# Side-chain swaps in a minibinder against dihydrofolate reductase

A phenylalanine sits on a helix at the heart of this site, with leucines and methionines around it and arginine-bearing loops to either side. The target is dihydrofolate reductase from Bacilli, the enzyme that reduces dihydrofolate to tetrahydrofolate, and the binder is a helical protein of 94 residues.

Target sequence: MIILIWAEDETGAIGKDGHLPWRLPNDMRFFKETTTGHAIVMGRKTFQSMNERPLPNRDNYVLTRQADYKKSGVHIIQDIKDLPHERDVYVIGGSEIYKLFLPMADVLIRTKIVGDFSGDTFFPEVDWNQWQLTEEIIGQEDDRNKYAHSFQTFHRK

Starting binder: GEEEEVARILAGLDPEERRFFERAMRHFGLRFIARHPRLLREVSRIFARERDDLEALRDALEDALFRNLSGRGLNARFIMIQLEEVAEEVARRR

This is the structural model for those sequences.
């Protein structure tokens, strides 16, 4: 299956100036637990945002047109056909990579964060008529998680 | 300068704290932390303050990274996930 996983604010923003405009430890933990043990695919800019090192305990794929791009510990691919066919693949960004994979996605996993964080990078437009909300887990606010949030799972109809 | 300040900060860490920073810097290419003494000092101060409460330590480190990495094009969530792996590995070697 192809799964897109992301977090966005009320405006659909997923980033600002190349970083997350919010700090939400519950979302970090959810992302970590959801993607651990799976294949993940990202663009080069997202890989650069993790300092060009893999996320541990995952099979890391970096999709780029740059044929001479090479980094230890990750799979550099130029074509989506080089992704594992018999495993779940989590698309972790960025915006261009989400847009590329959205037409073929089976599952969307969205963290919805209440607020407008004045982001400059947005998740691509989704035709929500094609998607059914199948699970929503309300995130718990506390001293460390200061924004209302929920984790939503959608399946293609 | 900065190199001398960094050396002074690293010399003030106990061996476990120093091992954590050395592995993180090497393993995930975070040597830029050592080149920014203010960031290194903040992270080492948090580690010294919160090392007996792992939840508080993780939270304080993530906050410090969020505040200091945003202008560098680095995603604090991903960096923190990388750092947690090193911390767990160091703990397992005990």
């Amino acid at each position: 299956m192809i799964i897109l996983i992301w977090a966005e604010d009320e405006t659909g923003a997923i980033g600002k100036d190349g970083h997350l405009p919010w700090r939400l430890p519950n979302d970090m933990r959810f992302f970590k637990e959801t993607t651990t043990g799976h294949a993940i695919v990202m663009g080069r800019k997202t890989f650069q945002s993790m300092n060009e090192r893999p996320l541990p305990n995952r099979d890391n794929y970096v999709l780029t047109r740059q044929a001479d791009y090479k980094k230890s510990g990750v799979h550099i691919i130029q074509d989506i056909k080089d992704l594992p066919h018999e495993r779940d693949v989590y698309v972790i960004g960025g915006s261009e990579i989400y847009k590329l994979f959205l037409p073929m996605a089976d599952v969307l996993i969205r963290t919805k964060i209440v607020g407008d964080f004045s982001g400059d990078t947005f998740f691509p437009e989704v035709d929500w008529n094609q998607w059914q909300l199948t699970e929503e887990i309300i995130g718990q606010e506390d001293d460390r998680n200061k924004y209302a949030h929920s984790f939503q799972t959608f399946h293609r109809k | 300068g900065e190199e001398e300040e960094v050396a002074r900060i690293l010399a003030g860490l106990d061996p476990e704290e120093r091992r954590f920073f050395e592995r993180a810097m090497r393993h995930f290419g975070l040597r830029f932390i050592a080149r920014h003494p203010r960031l290194l000092r903040e992270v080492s101060r948090i580690f010294a303050r919160e090392r007996d409460d792992l939840e508080a330590l993780r939270d304080a480190l993530e906050d410090a990274l969020f505040r200091n990495l945003s202008g560098r094009g680095l995603n604090a969530r991903f960096i923190m996930i990388q750092l947690e792996e090193v911390a767990e590995e160091v703990a397992r070697r005990r």

All structures and binding outcomes here are computed, not measured. Every swap is in the binder, and each mutant is built on and compared with the current lead, the best design so far.

## R77Y

Q: Binder R77, in helix 6, lies against target L20, M28 and F31 and forms a salt bridge with D27. With R77Y, is predicted binding tightened or loosened?

A: Tightened, by the look of it, and this mutant becomes the current lead. Y77 gives up D27 and F31, keeps L20 and M28, and hydrogen-bonds to the backbone of target L24. Binder E62 gains target P25 and R144, while binder D59 loses a backbone hydrogen bond to R23 and F66 leaves W22. A ring with a polar tip may suit this largely nonpolar spot better than a buried charge.

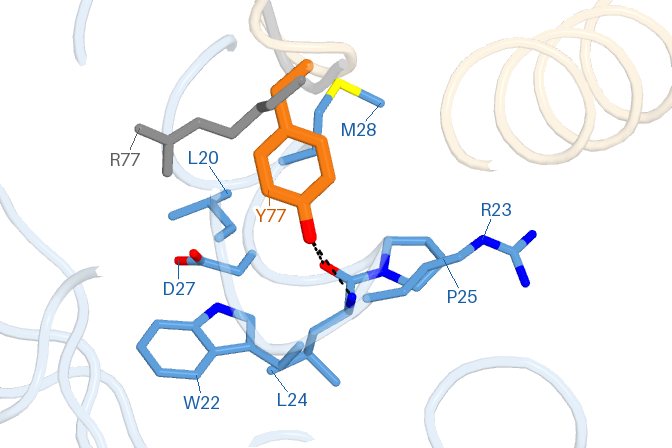
R77Y beside target L20, L24, D27 and M28, with the old side chain gray, the new one orange and target residues blue. These views use one predicted model apiece and draw its polar contacts as dashes; only those that persist from model to model count as bonds in the text.

## D63S

Q: Binder D63, in helix 5, forms salt bridges with target R23 and R144. Briefly, what does D63S do to predicted binding?

A: It impairs it, so the current lead stands. S63 only grazes R23. The salt bridge from binder E62 to target R144 also goes, as does the hydrogen bond from binder E85 to target N57. A short, neutral serine probably cannot replace a carboxylate between arginines.

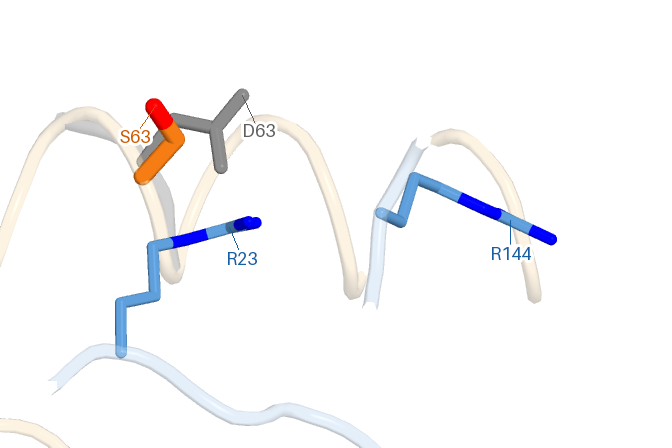
D63S with target R23 and R144.

## F28I

Q: Binder F28, in helix 2, rests on target R53 and P56 and makes a backbone hydrogen bond to N51. If F28I were made, would predicted binding suffer?

A: No, it is expected to improve, and the swap is kept. I28 makes backbone hydrogen bonds to both N51 and R53. Binder G29 loses its bond to N51, but binder H27 now bonds to target R53 and P54 and lies against the latter. Removing the bulky ring may let the helix end settle against this loop.

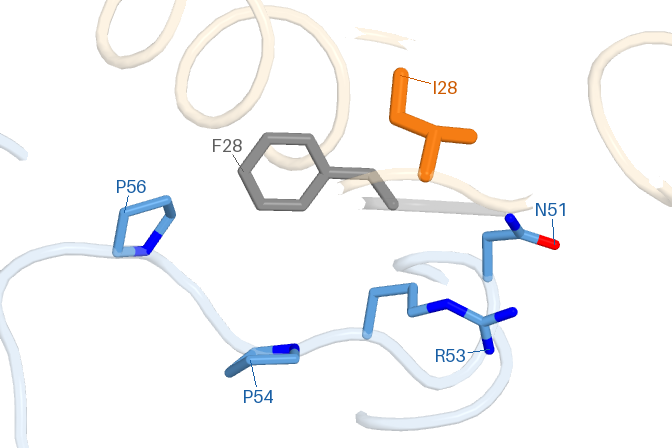
F28I with target N51, R53, P54 and P56.

## I28T

Q: Binder I28 holds target N51 and R53 through its backbone. What is the net effect on binding when the current lead takes I28T?

A: A predicted net loss, so isoleucine stays. T28 scarcely reaches R53, and binder H27 lets go of target R53 and P54, though binder I81 picks up P56. Threonine branches like isoleucine but is smaller and polar, which suggests that nonpolar bulk helps position the backbone here.

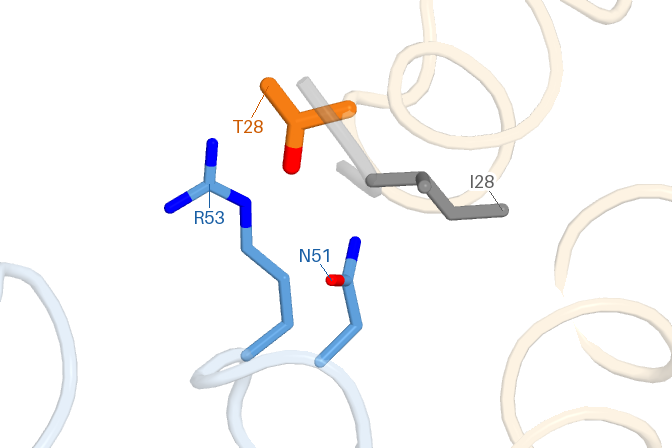
I28T with target N51 and R53.

## F78Y

Q: Binder F78, in helix 6, fills a pocket made of target F31, T46, M50, L55 and I92. What is F78Y likely to do to binding?

A: Likely nothing, by the prediction, and the current lead keeps F78. Y78 loses I92 but retains the rest of the pocket. The ring seems to do the work, with the hydroxyl tolerated but adding no hydrogen bond to the target.

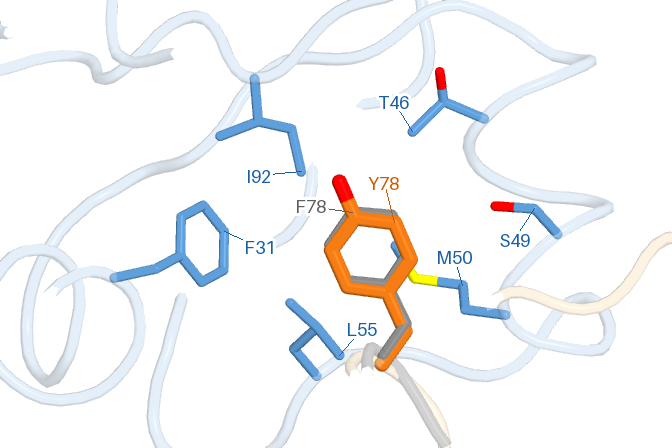
F78Y among target F31, T46, M50, L55 and I92.

## F66L/L74E

Q: Binder F66, in helix 5, leans on target R23, and binder L74, in the following loop, covers target S49 and N51. With F66L/L74E, is modelled binding tightened or loosened?

A: Loosened, it appears, and neither swap is kept. L66 still meets R23, but E74 only brushes H19 and S49. Binder R35 gains a hydrogen bond to target N51, while binder H27 loses R53 and P54. Trading a packed leucine for a charge that prefers water is a plausible cause, though neither swap is tested alone.

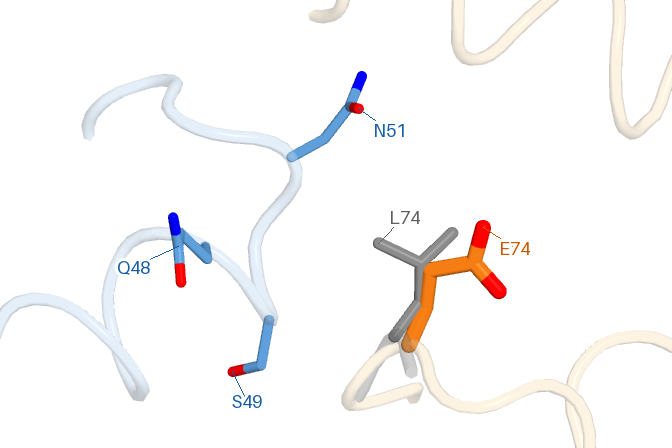
L74E with target Q48, S49 and N51.

## I28S/R58L

Q: Binder I28 makes backbone bonds to target N51 and R53. Binder R58, in helix 5, touches target R29 and sits near the like charges of R29 and K32. In short, how does I28S/R58L affect predicted binding?

A: It impairs it, and the current lead is unchanged. S28 touches and hydrogen-bonds to R53, and binder G29 regains N51, but binder H27 again loses R53 and P54. L58 has no lasting target contact. Any relief from charge repulsion is evidently not enough. The resemblance to I28T points toward serine, without clearing R58L.

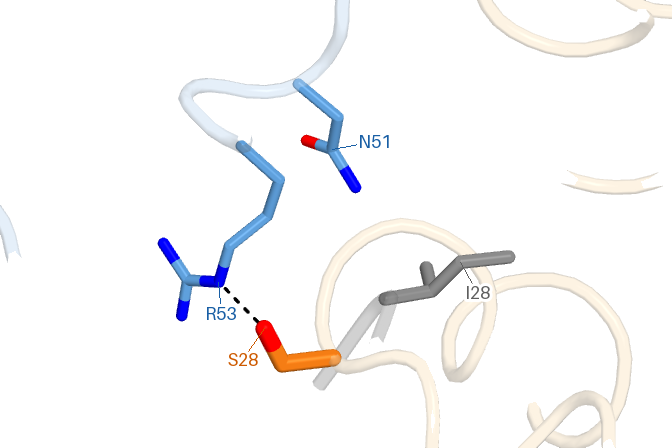
I28S with target N51 and R53.

## G73R/Q82P

Q: Binder G73, in a loop, skims target H19, Q48 and S49. Binder Q82, in helix 6, hydrogen-bonds to the backbone of target M50, R53 and P54. Would predicted binding suffer with G73R/Q82P?

A: Yes, badly, and the mutant is dropped. R73 hardly meets H19, P82 merely rests on P56, and binder H27 loses R53 and P54. Proline cannot supply glutamine's hydrogen bonds and tends to disrupt a helix. Replacing the flexible glycine may also contribute.

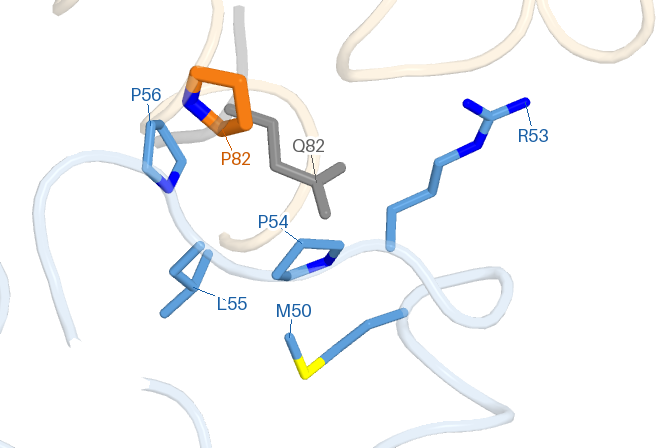
Q82P with target M50, R53, P54 and P56.

## D59G/D63L/F78Y

Q: Binder D59, in helix 5, grips target R144 by packing, a salt bridge and a backbone hydrogen bond. Binder D63 pairs with R23 and R144, and F78 occupies the F31 pocket. What is the net effect of D59G/D63L/F78Y?

A: A net loss in computed binding, so the current lead holds. G59 grazes R23, L63 lies against it, and Y78 loses I92. Binder E62, F66 and Y77 gain target M28, W22 and D27, respectively, while binder H27 loses P54 and I28 its bond to R53. Since F78Y alone makes little difference, the missing acids are the likelier cause.

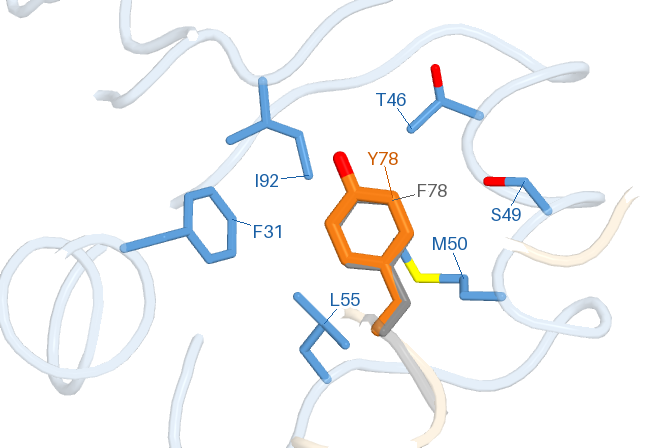
F78Y, one swap of this mutant, among target F31, T46, M50, L55 and I92.

## D59W/D63Y/F78I

Q: Binder D59 and D63 again start out paired with the target's arginines, and F78 sits in the pocket. What is D59W/D63Y/F78I likely to do to binding?

A: Likely diminish it greatly, and nothing is carried forward. The prediction yields no reliable placement for this binder, so new contacts cannot be read. Bulky rings replace both acids while the pocket loses its ring, and either change could be costly.

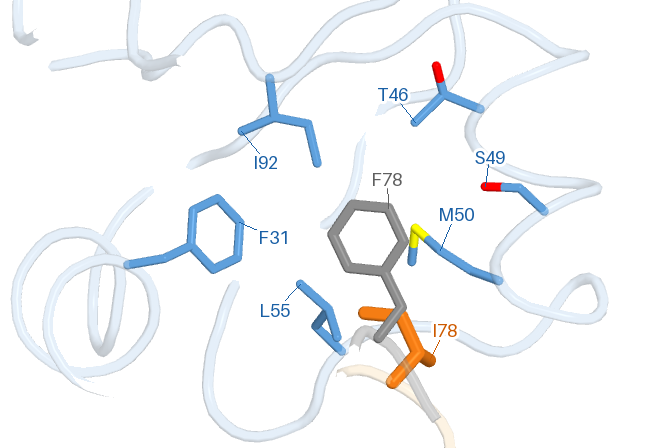
F78I with target F31, T46, M50, L55 and I92.

## I28L/F78Y

Q: Binder I28 bonds through its backbone to target N51 and R53, and F78 reaches across the pocket to I92. With I28L/F78Y, is predicted binding tightened or loosened?

A: Tightened, and both swaps enter the current lead. L28 keeps only the N51 bond, and Y78 again loses I92, so the contacts do not explain the gain. The neutral result for F78Y alone points to leucine, which favors helices more than isoleucine does, or to the combination.

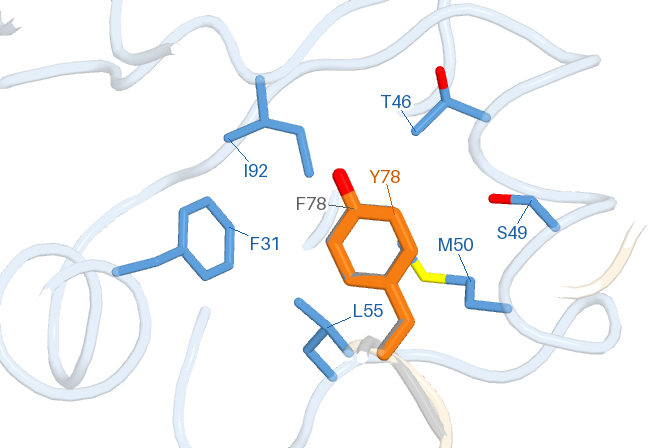
F78Y, paired here with I28L, among target F31, T46, M50, L55 and I92.

## H27Y

Q: Binder H27, in helix 2, now makes just a backbone hydrogen bond to target R53. Briefly, what does H27Y do to modelled binding?

A: It improves it, giving a new current lead. Y27 keeps that bond and rests on target P56. Binder L28 gains a backbone bond to R53, and Y77 gains target P25. Aromatic rings pack well against proline, which may explain the benefit.

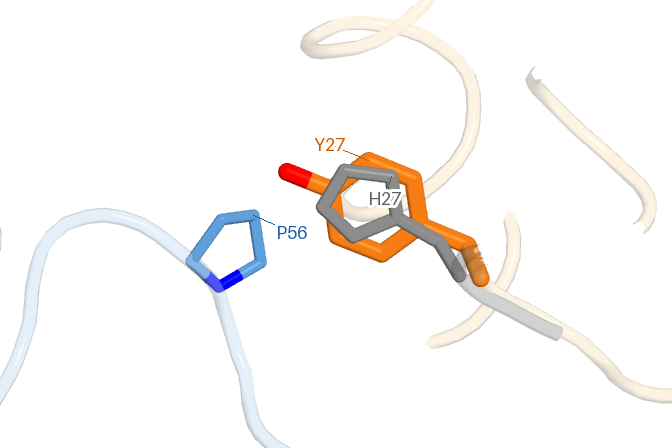
H27Y beside target P56.

## F66Y/Y77R

Q: Binder F66 leans on target R23. Binder Y77 contacts target L20, L24, P25 and M28 and hydrogen-bonds to the L24 backbone. If F66Y/Y77R were made, would binding suffer?

A: Yes, it is predicted to, and the current lead remains. Y66 adds W22. R77 recovers F31 and the D27 salt bridge but abandons L24 and P25, and binder D59 loses its backbone bond to R144. This agrees with the earlier preference for tyrosine at 77, although F66Y may share the cost.

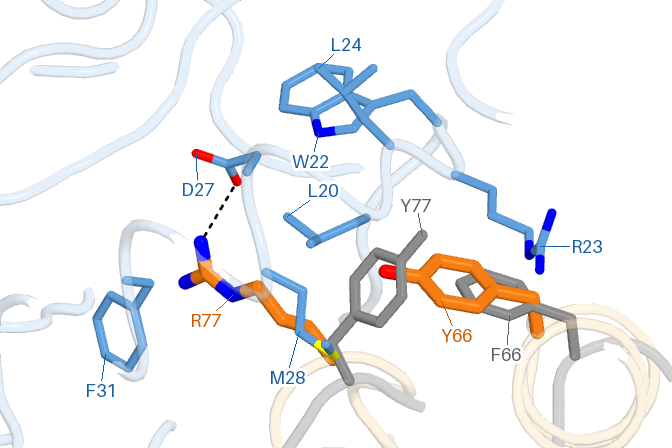
Y77R and F66Y with target L20, W22, R23, L24, D27, M28 and F31.

## G73S/E88H

Q: Binder G73 skims target Q48 and S49, and binder E88, in helix 6, only just reaches target K32. What is the net effect of G73S/E88H?

A: A large predicted loss, and the mutant is set aside. No dependable bound arrangement emerges, and such light contacts do not explain why. Both mutants that replace G73 fare very poorly, hinting that the loop needs glycine's backbone freedom, but each also carries another swap.

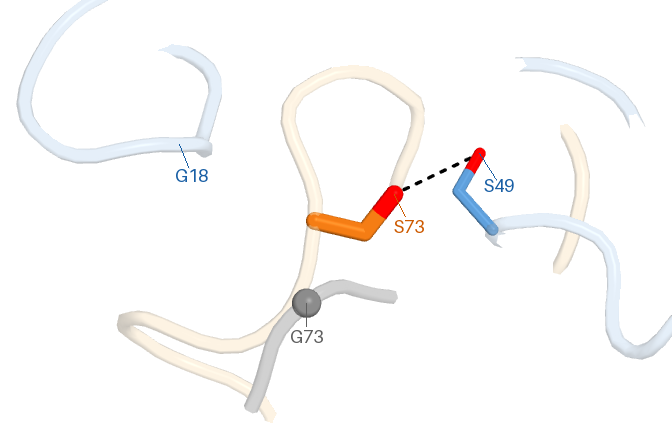
G73S near target G18 and S49.

## F21V/M25E/A76P

Q: Binder F21 and M25, in helix 2, and A76, in helix 6, make no lasting contact with the target. What is F21V/M25E/A76P likely to do to binding?

A: Likely enhance it, by the prediction, and all three swaps are kept. V21 and P76 stay clear of the target, E25 grazes R53, and binder Y27 and L28 lose their backbone bonds to R53. The contacts offer little explanation. Proline may steady the start of helix 6, or E25 may benefit from the nearby positive charge, but no swap is isolated.

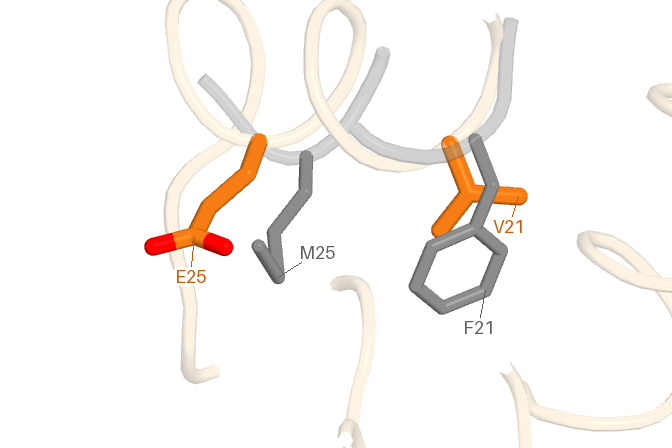
M25E and F21V, with no target residue close enough to be drawn.

## What this target wants

The best design overall carries F21V/M25E/H27Y/F28L/A76P/R77Y/F78Y. It is predicted to bind far better than the start, with a confidently modelled interface.

Final binder: GEEEEVARILAGLDPEERRFVERAERYLGLRFIARHPRLLREVSRIFARERDDLEALRDALEDALFRNLSGRGLNPYYIMIQLEEVAEEVARRR

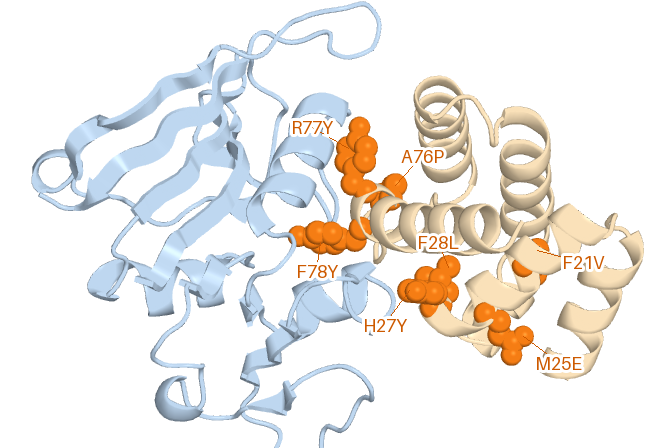
The whole final complex, with the target pale blue, the binder pale orange and side chains that differ from the start as orange spheres.

The predictions favor an interface centered on binder helix 6: tyrosine at 77 against target L20, L24, P25 and M28, and phenylalanine or tyrosine at 78 in the F31 pocket. Nonpolar I79, M80 and I81 extend this surface in the model, and Q82 bonds to the backbone of the target's M50–P54 stretch.

On one flank, they favor acids at binder 59 and 63, joined by E62, facing target R23 and R144. On the other, they favor tyrosine at 27 against target P56, leucine or isoleucine at 28 beside N51, and leucine at 74 over S49 and N51.

They disfavor serine at binder 63, a small polar residue at 28 and arginine at 77. On the weaker evidence of combined swaps, they also argue against proline at 82, a charge at 74, losing the ring at 78 and replacing G73.